The target is a DUF1450 domain-containing protein from Chloroflexota bacteria, and the sequence used here may be one domain of it: MPKNSHKVKLALKYCGSCNPHVDLTRIARHLTKVAEARGDFQLVPLPEDGIDVVVILCGCPRACGNKAEVRARAGQSLLTAGESVNGRHVPEAHLPSTVEQELIKILDS

The binder is a 115-residue nanobody, numbered sequentially along its chain and not by an antibody scheme. It starts as: QVQLQESGGGLVQPGGSLRLSCAASGSQEDVDQIGWYRQPPGKQREWVATIFSGAVLFYADSVKGRFAISRDNAKNTVYLQMNDLKPEDTAVYYCNAEADDGFSWGQGTQVTVSS

Structure prediction before any mutation:
Amino acid sequence: MPKNSHKVKLALKYCGSCNPHVDLTRIARHLTKVAEARGDFQLVPLPEDGIDVVVILCGCPRACGNKAEVRARAGQSLLTAGESVNGRHVPEAHLPSTVEQELIKILDS
Amino acid sequence: QVQLQESGGGLVQPGGSLRLSCAASGSQEDVDQIGWYRQPPGKQREWVATIFSGAVLFYADSVKGRFAISRDNAKNTVYLQMNDLKPEDTAVYYCNAEADDGFSWGQGTQVTVSS
């Protein structure tokens, strides 16, 4: 396994007008706490270079913010769209922990 | 296209405070994050703080606890409150907005911390 002091760079992108029934801010806040607790990834702004993962936060299934130019900013992307993560149904209460678990899989791979 | 104008820079003694302003004009409807960056003398520009979607704040480690980012939606202005300033905070400070049509940068405001 590679030994690496590099923190995984994580960026966020909100979809525009898609936020009626899912609290996207709760997911973003959860990820800031996870980054502080773990120390092996950090939240960075989208203009930053070398982004490893972008989490695209959409309040509805149309996922209007899941654009090719957004995905191209990072090595991998993770999509939340309404009550789903990468196409798998996830109840709203579990969205923050599910996104966290997907990120941990990326870190351990 | 959003246009950004920074203000509030100046000369201050170590331990002092300044508040920077980033006034936004033009098309802002797809802006989801606004951030502050700085370029110290002879160094590359570095990220300082970001306000994501008007509500979620995150900071570079070097400024946590000393700097606070905030937004006044009525004035379309993002602020950077800088407290306990140190000589290493000397830099040109830029704001940046991310939108669907790309990134917009302001022209910068100089902050100098010197005894």

The site on the target combines strand residues L12, K13, Y14 and L43, a helix bearing T25, A28 and R29, and a largely nonpolar loop from V44 to E48, with K67 adding positive charge from another loop. All structures and binding outcomes here come from computation, and none is measured.

Would D32L, F52Y and F58L together strengthen how the binder grips the target? Yes, they strengthen predicted binding. In CDR1, D32 has a salt bridge to target K13 and a hydrogen bond to the Y14 backbone, while leucine only grazes that stretch. In CDR2, the ring at 52 stays against target L12 and Y14, and the smaller L58 keeps L43 and V44 but lets go of P45.

Elsewhere, binder W47 reaches target E48 and the backbone of binder G54 hydrogen-bonds to target R29, while binder Q33, S53 and D100 lose contacts. A better overall seating may outweigh the losses, but no single substitution can take the credit. All three are carried forward.

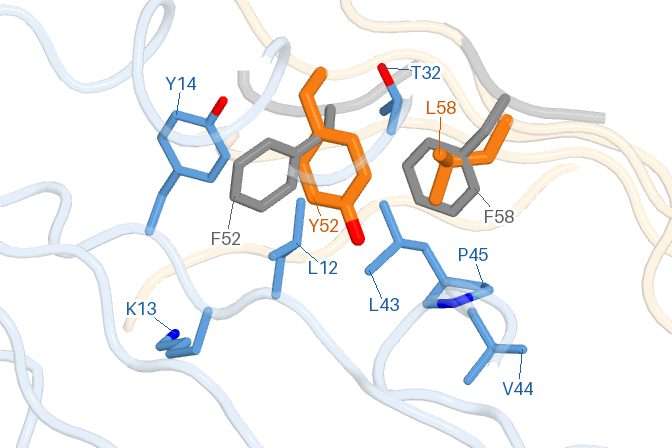
F52Y and F58L beside target L12, Y14, L43 and V44, with old side chains gray, new ones orange and target residues blue. Throughout, dashed lines are the polar contacts of just the one model drawn; a bond that most other predictions lack is treated as absent in the text.

If the best design so far acquires L32R, Y52N and L58S, which way does binding move? Sharply downward, the prediction says. Binder Y52 and L58 cover nonpolar surface on the target's strands, which small polar side chains would probably cover poorly, and arginine may be repelled by target K13. These are inferences, since the candidate cannot be placed reliably on the target.

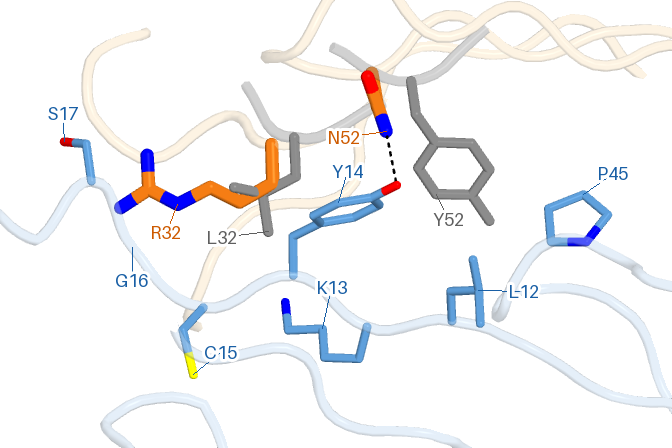
Y52N and L32R, shown with target L12, K13, Y14 and G16.

What's the binding verdict on L58P? Unfavorable: predicted binding is much weaker. The leucine rests against target L43 and V44, and with proline no dependable complex emerges. Proline lacks a backbone NH and restricts the chain, so it may distort the binder's strand as well as remove that contact.

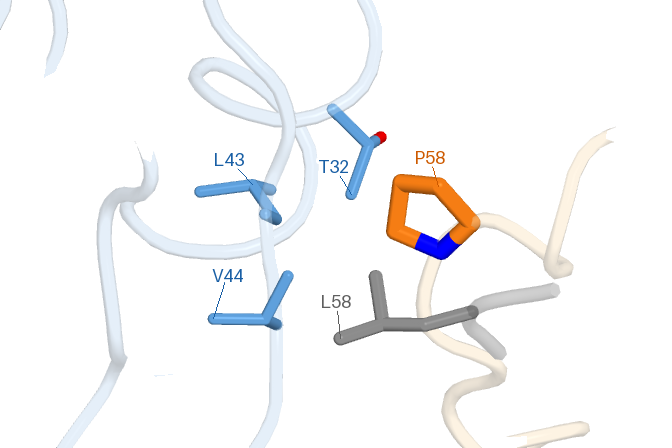
L58P laid onto the earlier design's pose, near target T32, L43 and V44.

Are Y52L, G54F and E98Y a gain-of-affinity combination? No, they greatly reduce predicted affinity, and the binding geometry becomes uncertain. They remove the ring that meets target L12 and Y14, add bulk where the binder's backbone approaches R29, and take away an acidic partner of K13. Any of these could contribute.

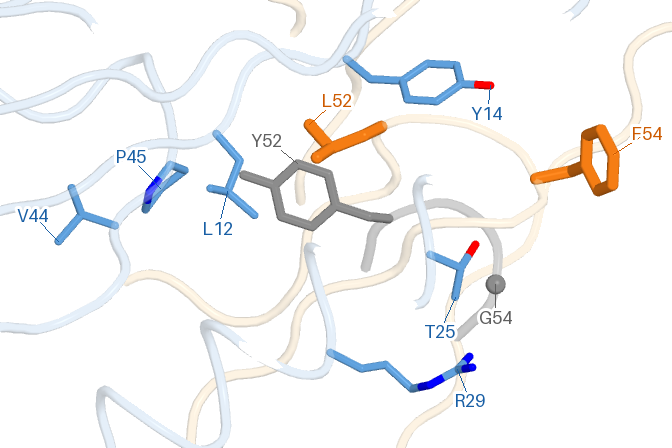
Y52L and G54F, with target L12, Y14, T25 and R29.

Should we prioritize a candidate with G54N, V56L and A99L? There is no particular reason to, as predicted binding is about the same. N54 hydrogen-bonds to target Y14 and T25 in place of glycine's backbone bond to R29. L56 trades valine's contact with target A28 for glancing ones, and L99 only brushes target K13. Gains and losses may cancel, and the candidate is set aside.

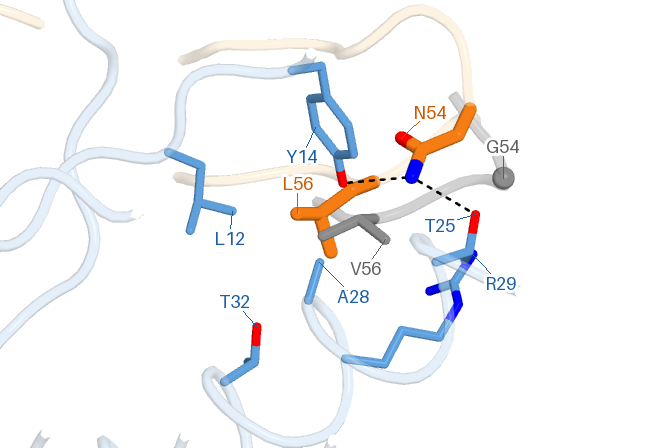
V56L and G54N among target Y14, T25, A28 and R29.

Does Y52V leave affinity intact? No, computed affinity drops steeply, and no trustworthy pose remains. This substitution stands alone, so it shows that position 52 matters. Short, branched valine probably cannot span target L12 and Y14 as the tyrosine ring does.

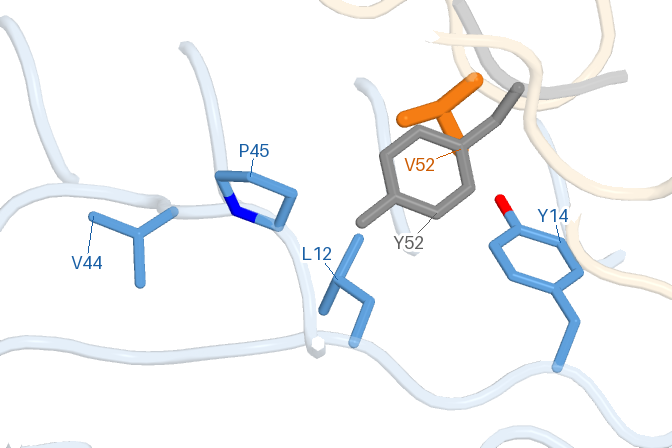
Y52V, with target L12, Y14, V44 and P45.

Would G102Y strengthen the binder's grip? Yes, the modelled grip is stronger. Yet neither glycine nor tyrosine at this CDR3 position makes a lasting contact with the target. Nearby, binder D100 gains a backbone hydrogen bond to target K13 and salt bridges to K13 and K67. Replacing a flexible glycine may settle the loop in a useful shape. G102Y joins the best design so far.

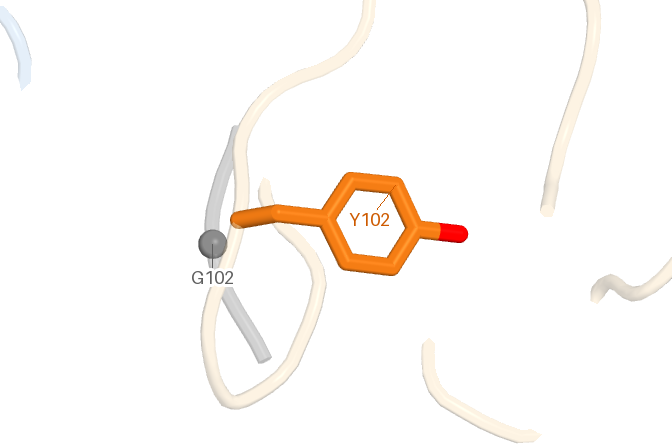
G102Y, with no target residue close enough to be drawn.

Suppose we add Q33I, S53Q and D100W: where does binding go? Downward, by the prediction. W100 keeps the backbone hydrogen bond to target K13 but has no charge to pair with K13 or K67. I33 loses glutamine's faint contact with target P45 and P47, Q53 remains peripheral, and binder T50 leaves P45. The lost charge is a plausible cause, though it is not isolated.

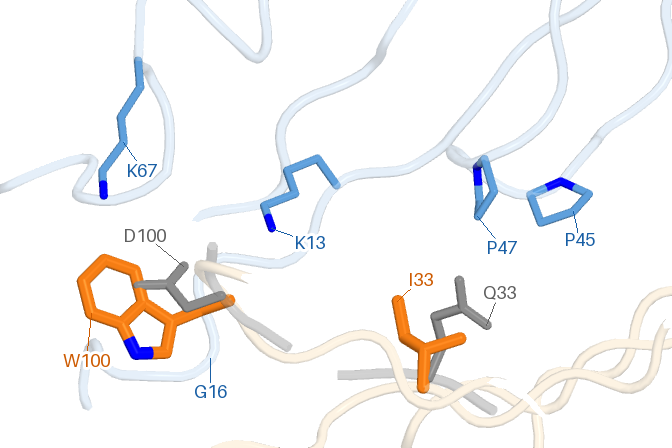
D100W and Q33I, with target K13, P45, P47 and K67.

What's the verdict on L32I, Y52H and F103M? Much weaker binding is predicted, with no reliable placement on the target. Histidine is smaller and more polar than the tyrosine lying on target L12 and Y14, and methionine lacks the flat ring that F103 sets against target L46 and P47. Separate patches may be loosening at once.

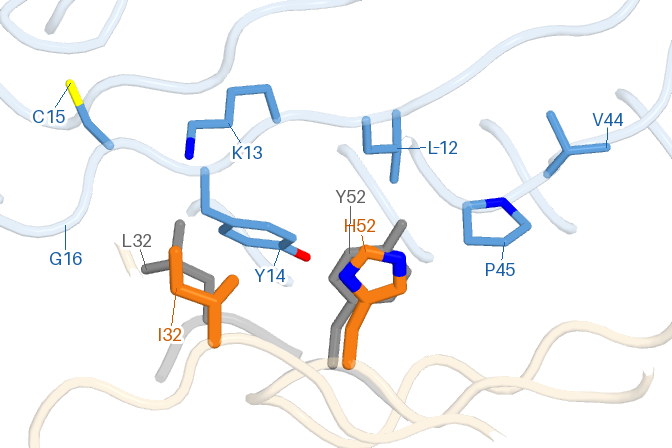
Y52H and L32I, with target L12, K13, Y14 and G16.

Is Y52F a gain-of-affinity substitution? No, it reduces predicted affinity. Phenylalanine still lies against target L12 and Y14, while binder D100 loses its salt bridge to target K13. The hydroxyl seems to help, but it has no identified partner on the target, so the contacts do not fully explain why. Tyrosine stays.

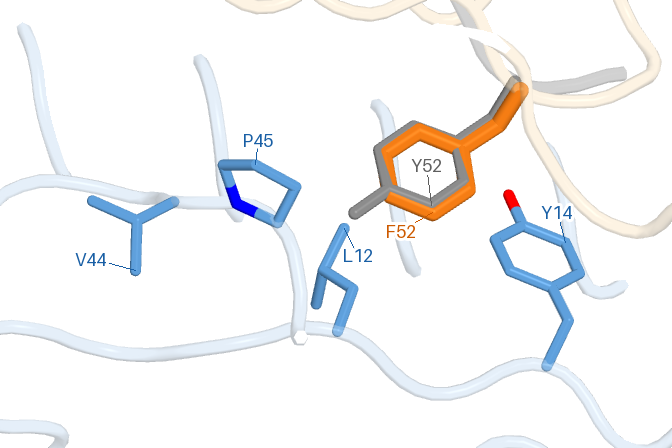
Y52F beside target L12, Y14, V44 and P45.

Does G54D deserve priority when we choose which binders to make? Not particularly, since expected binding hardly changes. Glycine's backbone hydrogen bond to target R29 disappears, and aspartate finds no steady partner. That bond therefore looks dispensable, but the best design so far stays as it is.

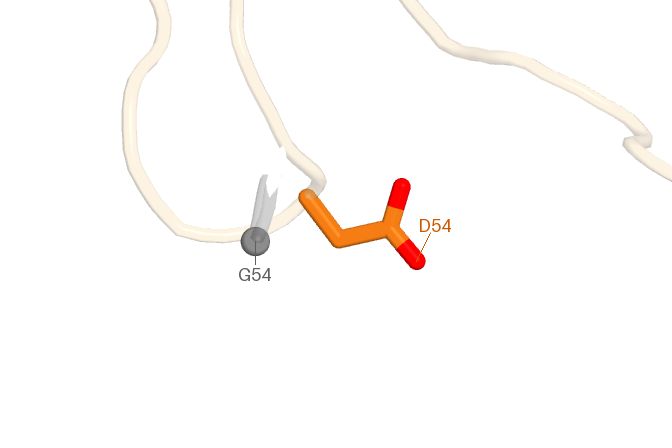
G54D, with the old binder laid onto the new pose and no target residue near enough to draw.

Do L32D, S53T and L58V leave affinity intact? No, predicted affinity falls a long way. D32 recovers its salt bridge to target K13 and its bond to the Y14 backbone, and T53 also engages Y14. However, V58 holds target L43 without V44, and the binder loses the links from its T50, D61 and D100 backbone to target P45, K7 and K13, respectively. Attractive local bonds may come at the cost of the wider fit.

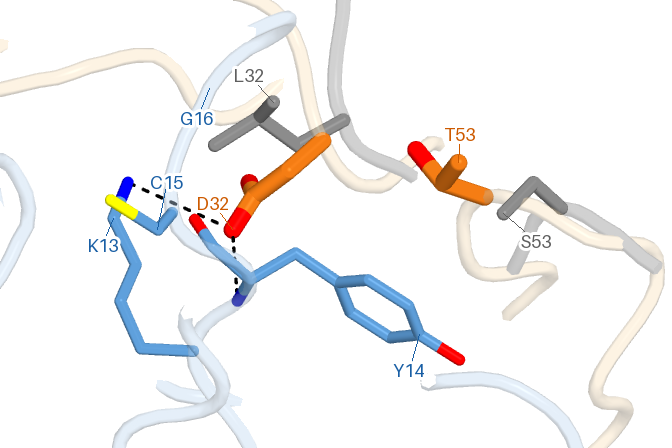
L32D and S53T, with target K13, Y14, C15 and G16.

Would T50V, S53V and V56I tighten the grip? No, they weaken it in the model. Locally things look sound: V50 keeps target P45, V53 meets target Y14, and I56 spans target A28 and R29. Binder D101 even gains a salt bridge to target K67. The cost may lie where binder W47, L58 and D61 lose target E48, V44 and K7, respectively.

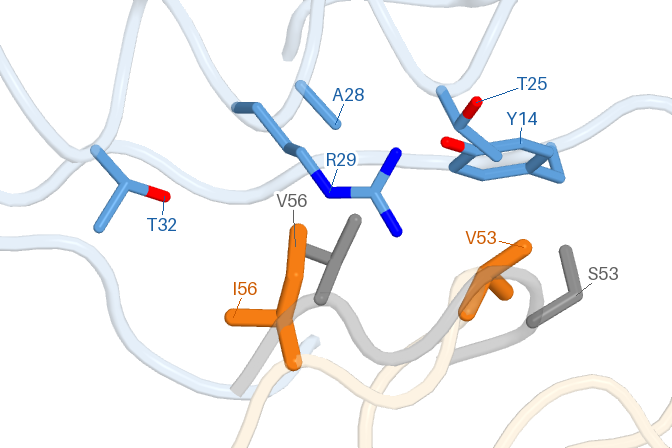
V56I and S53V, with target Y14, T25, A28 and R29.

If the best design so far takes on V56L alone, which way does binding move? Probably nowhere, as the prediction stays flat. The side chain's contact shifts along the target helix from A28 to R29, while binder G54, L58 and E98 shed contacts. Position 56 seems to tolerate a longer aliphatic group without profiting from it, and valine remains.

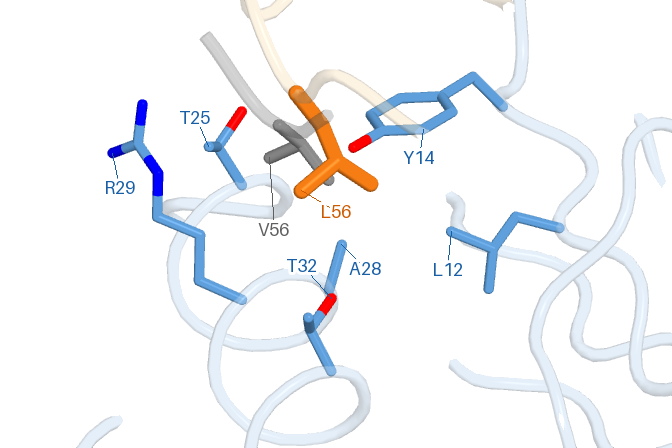
V56L beside target T25, A28, R29 and T32.

What's the binding verdict on E98V? Indifferent: no real change is predicted. Glutamate forms a salt bridge with target K13 and leans on L46, whereas valine makes nonpolar contact with K13 and P47. Lysine has a long hydrocarbon stem, so packing may compensate for the lost charge pair. E98 is retained.

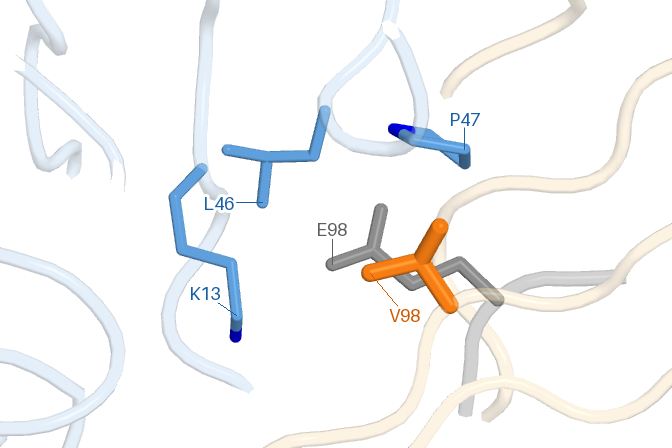
E98V, with target K13, L46 and P47.

Do G54D, V56L and F103Y bring a gain in affinity? No, computed affinity is essentially unchanged. Here D54 hydrogen-bonds to target Y14 and T25, and L56 meets target R29. But Y103 keeps target P47 without L46, binder W47 loses target E48, and binder D100 loses its salt bridge to K13. The exchange appears even, and the candidate is not kept.

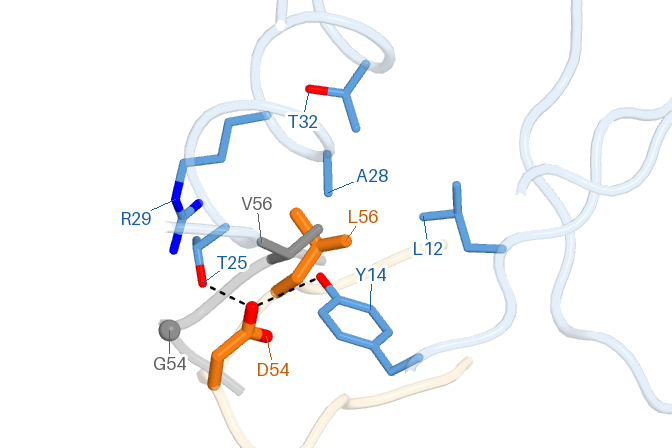
V56L and G54D among target Y14, T25, A28 and R29.

Should we prioritize S53V, G54D and A99L? Yes, predicted binding rises. V53 sits against target Y14, which serine only skims, and D54 nestles against target Y14 and T25 and hydrogen-bonds to both. L99, like alanine, scarcely reaches target K13. The gain comes although binder E98 loses target L46 and binder D100 loses its salt bridge to K13.

Each substitution has already appeared in a candidate that did not improve, so the combination may be what counts, perhaps by giving Y14 both nonpolar and polar partners. All three are carried forward.

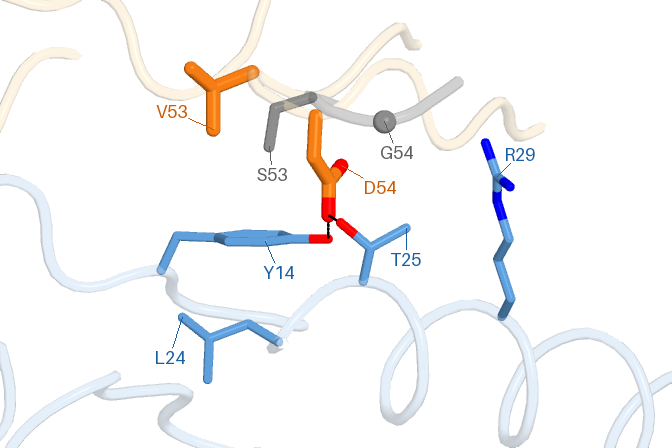
G54D and S53V, with target Y14, L24, T25 and R29.

Does affinity stay intact with Y52K, L58F and D100N? No, it is predicted to drop heavily, and the complex has no convincing arrangement. Lysine brings a flexible, charged chain to target L12 and Y14, and asparagine cannot form the salt bridge to K67. Phenylalanine at 58 is accommodated in the starting design, making it a less likely cause.

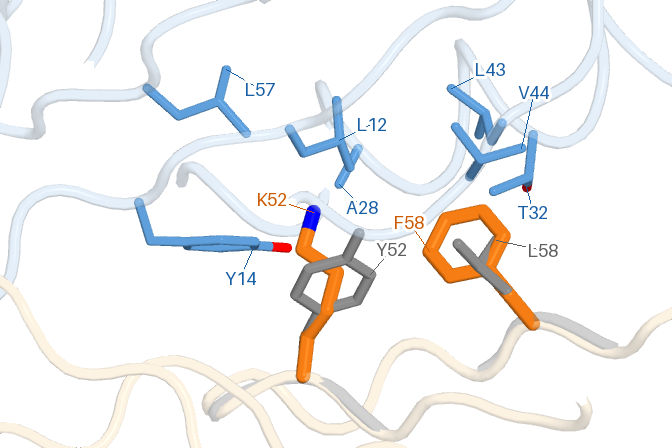
Y52K and L58F laid onto the earlier design's pose, near target L12, Y14, L43 and V44.

Would Y52N, D100N and F103L strengthen the grip? No, the expected grip is far weaker. There is no credible pose to inspect, but the candidate gives up the ring on target L12 and Y14, the charge facing K67 and the ring on L46 and P47. Earlier results make the loss of Y52 a likely contributor.

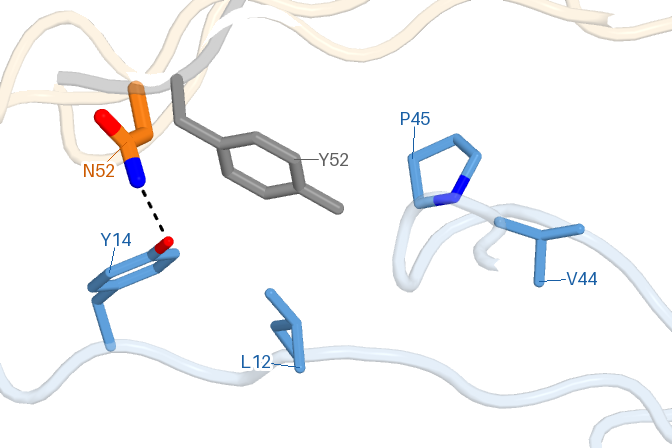
Y52N, with target L12, Y14, V44 and P45.

The best design overall carries D32L, F52Y, S53V, G54D, F58L, A99L and G102Y. It is predicted to bind far better than the start, with a confidently modelled interface. Its sequence is: QVQLQESGGGLVQPGGSLRLSCAASGSQEDVLQIGWYRQPPGKQREWVATIYVDAVLLYADSVKGRFAISRDNAKNTVYLQMNDLKPEDTAVYYCNAELDDYFSWGQGTQVTVSS

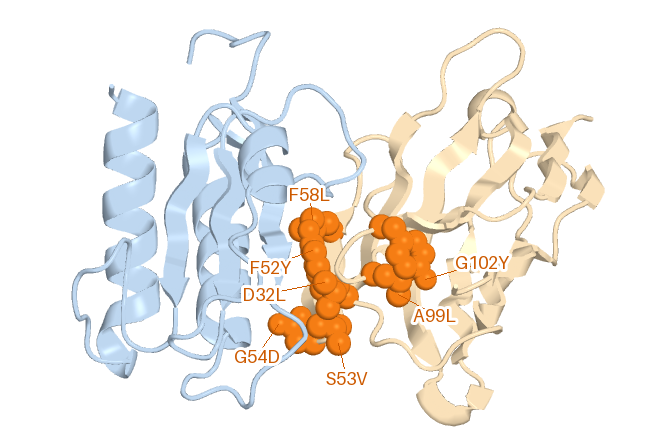
The whole final complex, with the target pale blue, the binder pale orange and side chains that differ from the start as orange spheres.

So what does this target want from a binder? Above all, the predictions favor tyrosine at binder position 52, against target L12 and Y14. Beside it they favor nonpolar V53 together with hydrogen-bonding D54 around target Y14 and T25, an aliphatic side chain at 56 against the helix, and leucine at 58 on target L43. Binder Y37, W47, T50 and F103 cover the target loop from P45 to E48, mostly with aromatic rings. In CDR3, acidic D100 pairs with target K67, perhaps helped indirectly by Y102, while position 98 can meet target K13 with either glutamate or valine.

The predictions disfavor every replacement tried for Y52, even phenylalanine, and proline at 58. Combinations that replace L32 or remove the charge at 100 also fare poorly, although those effects are not isolated. They favor judging the whole interface, since a new contact in one place can come with losses in another.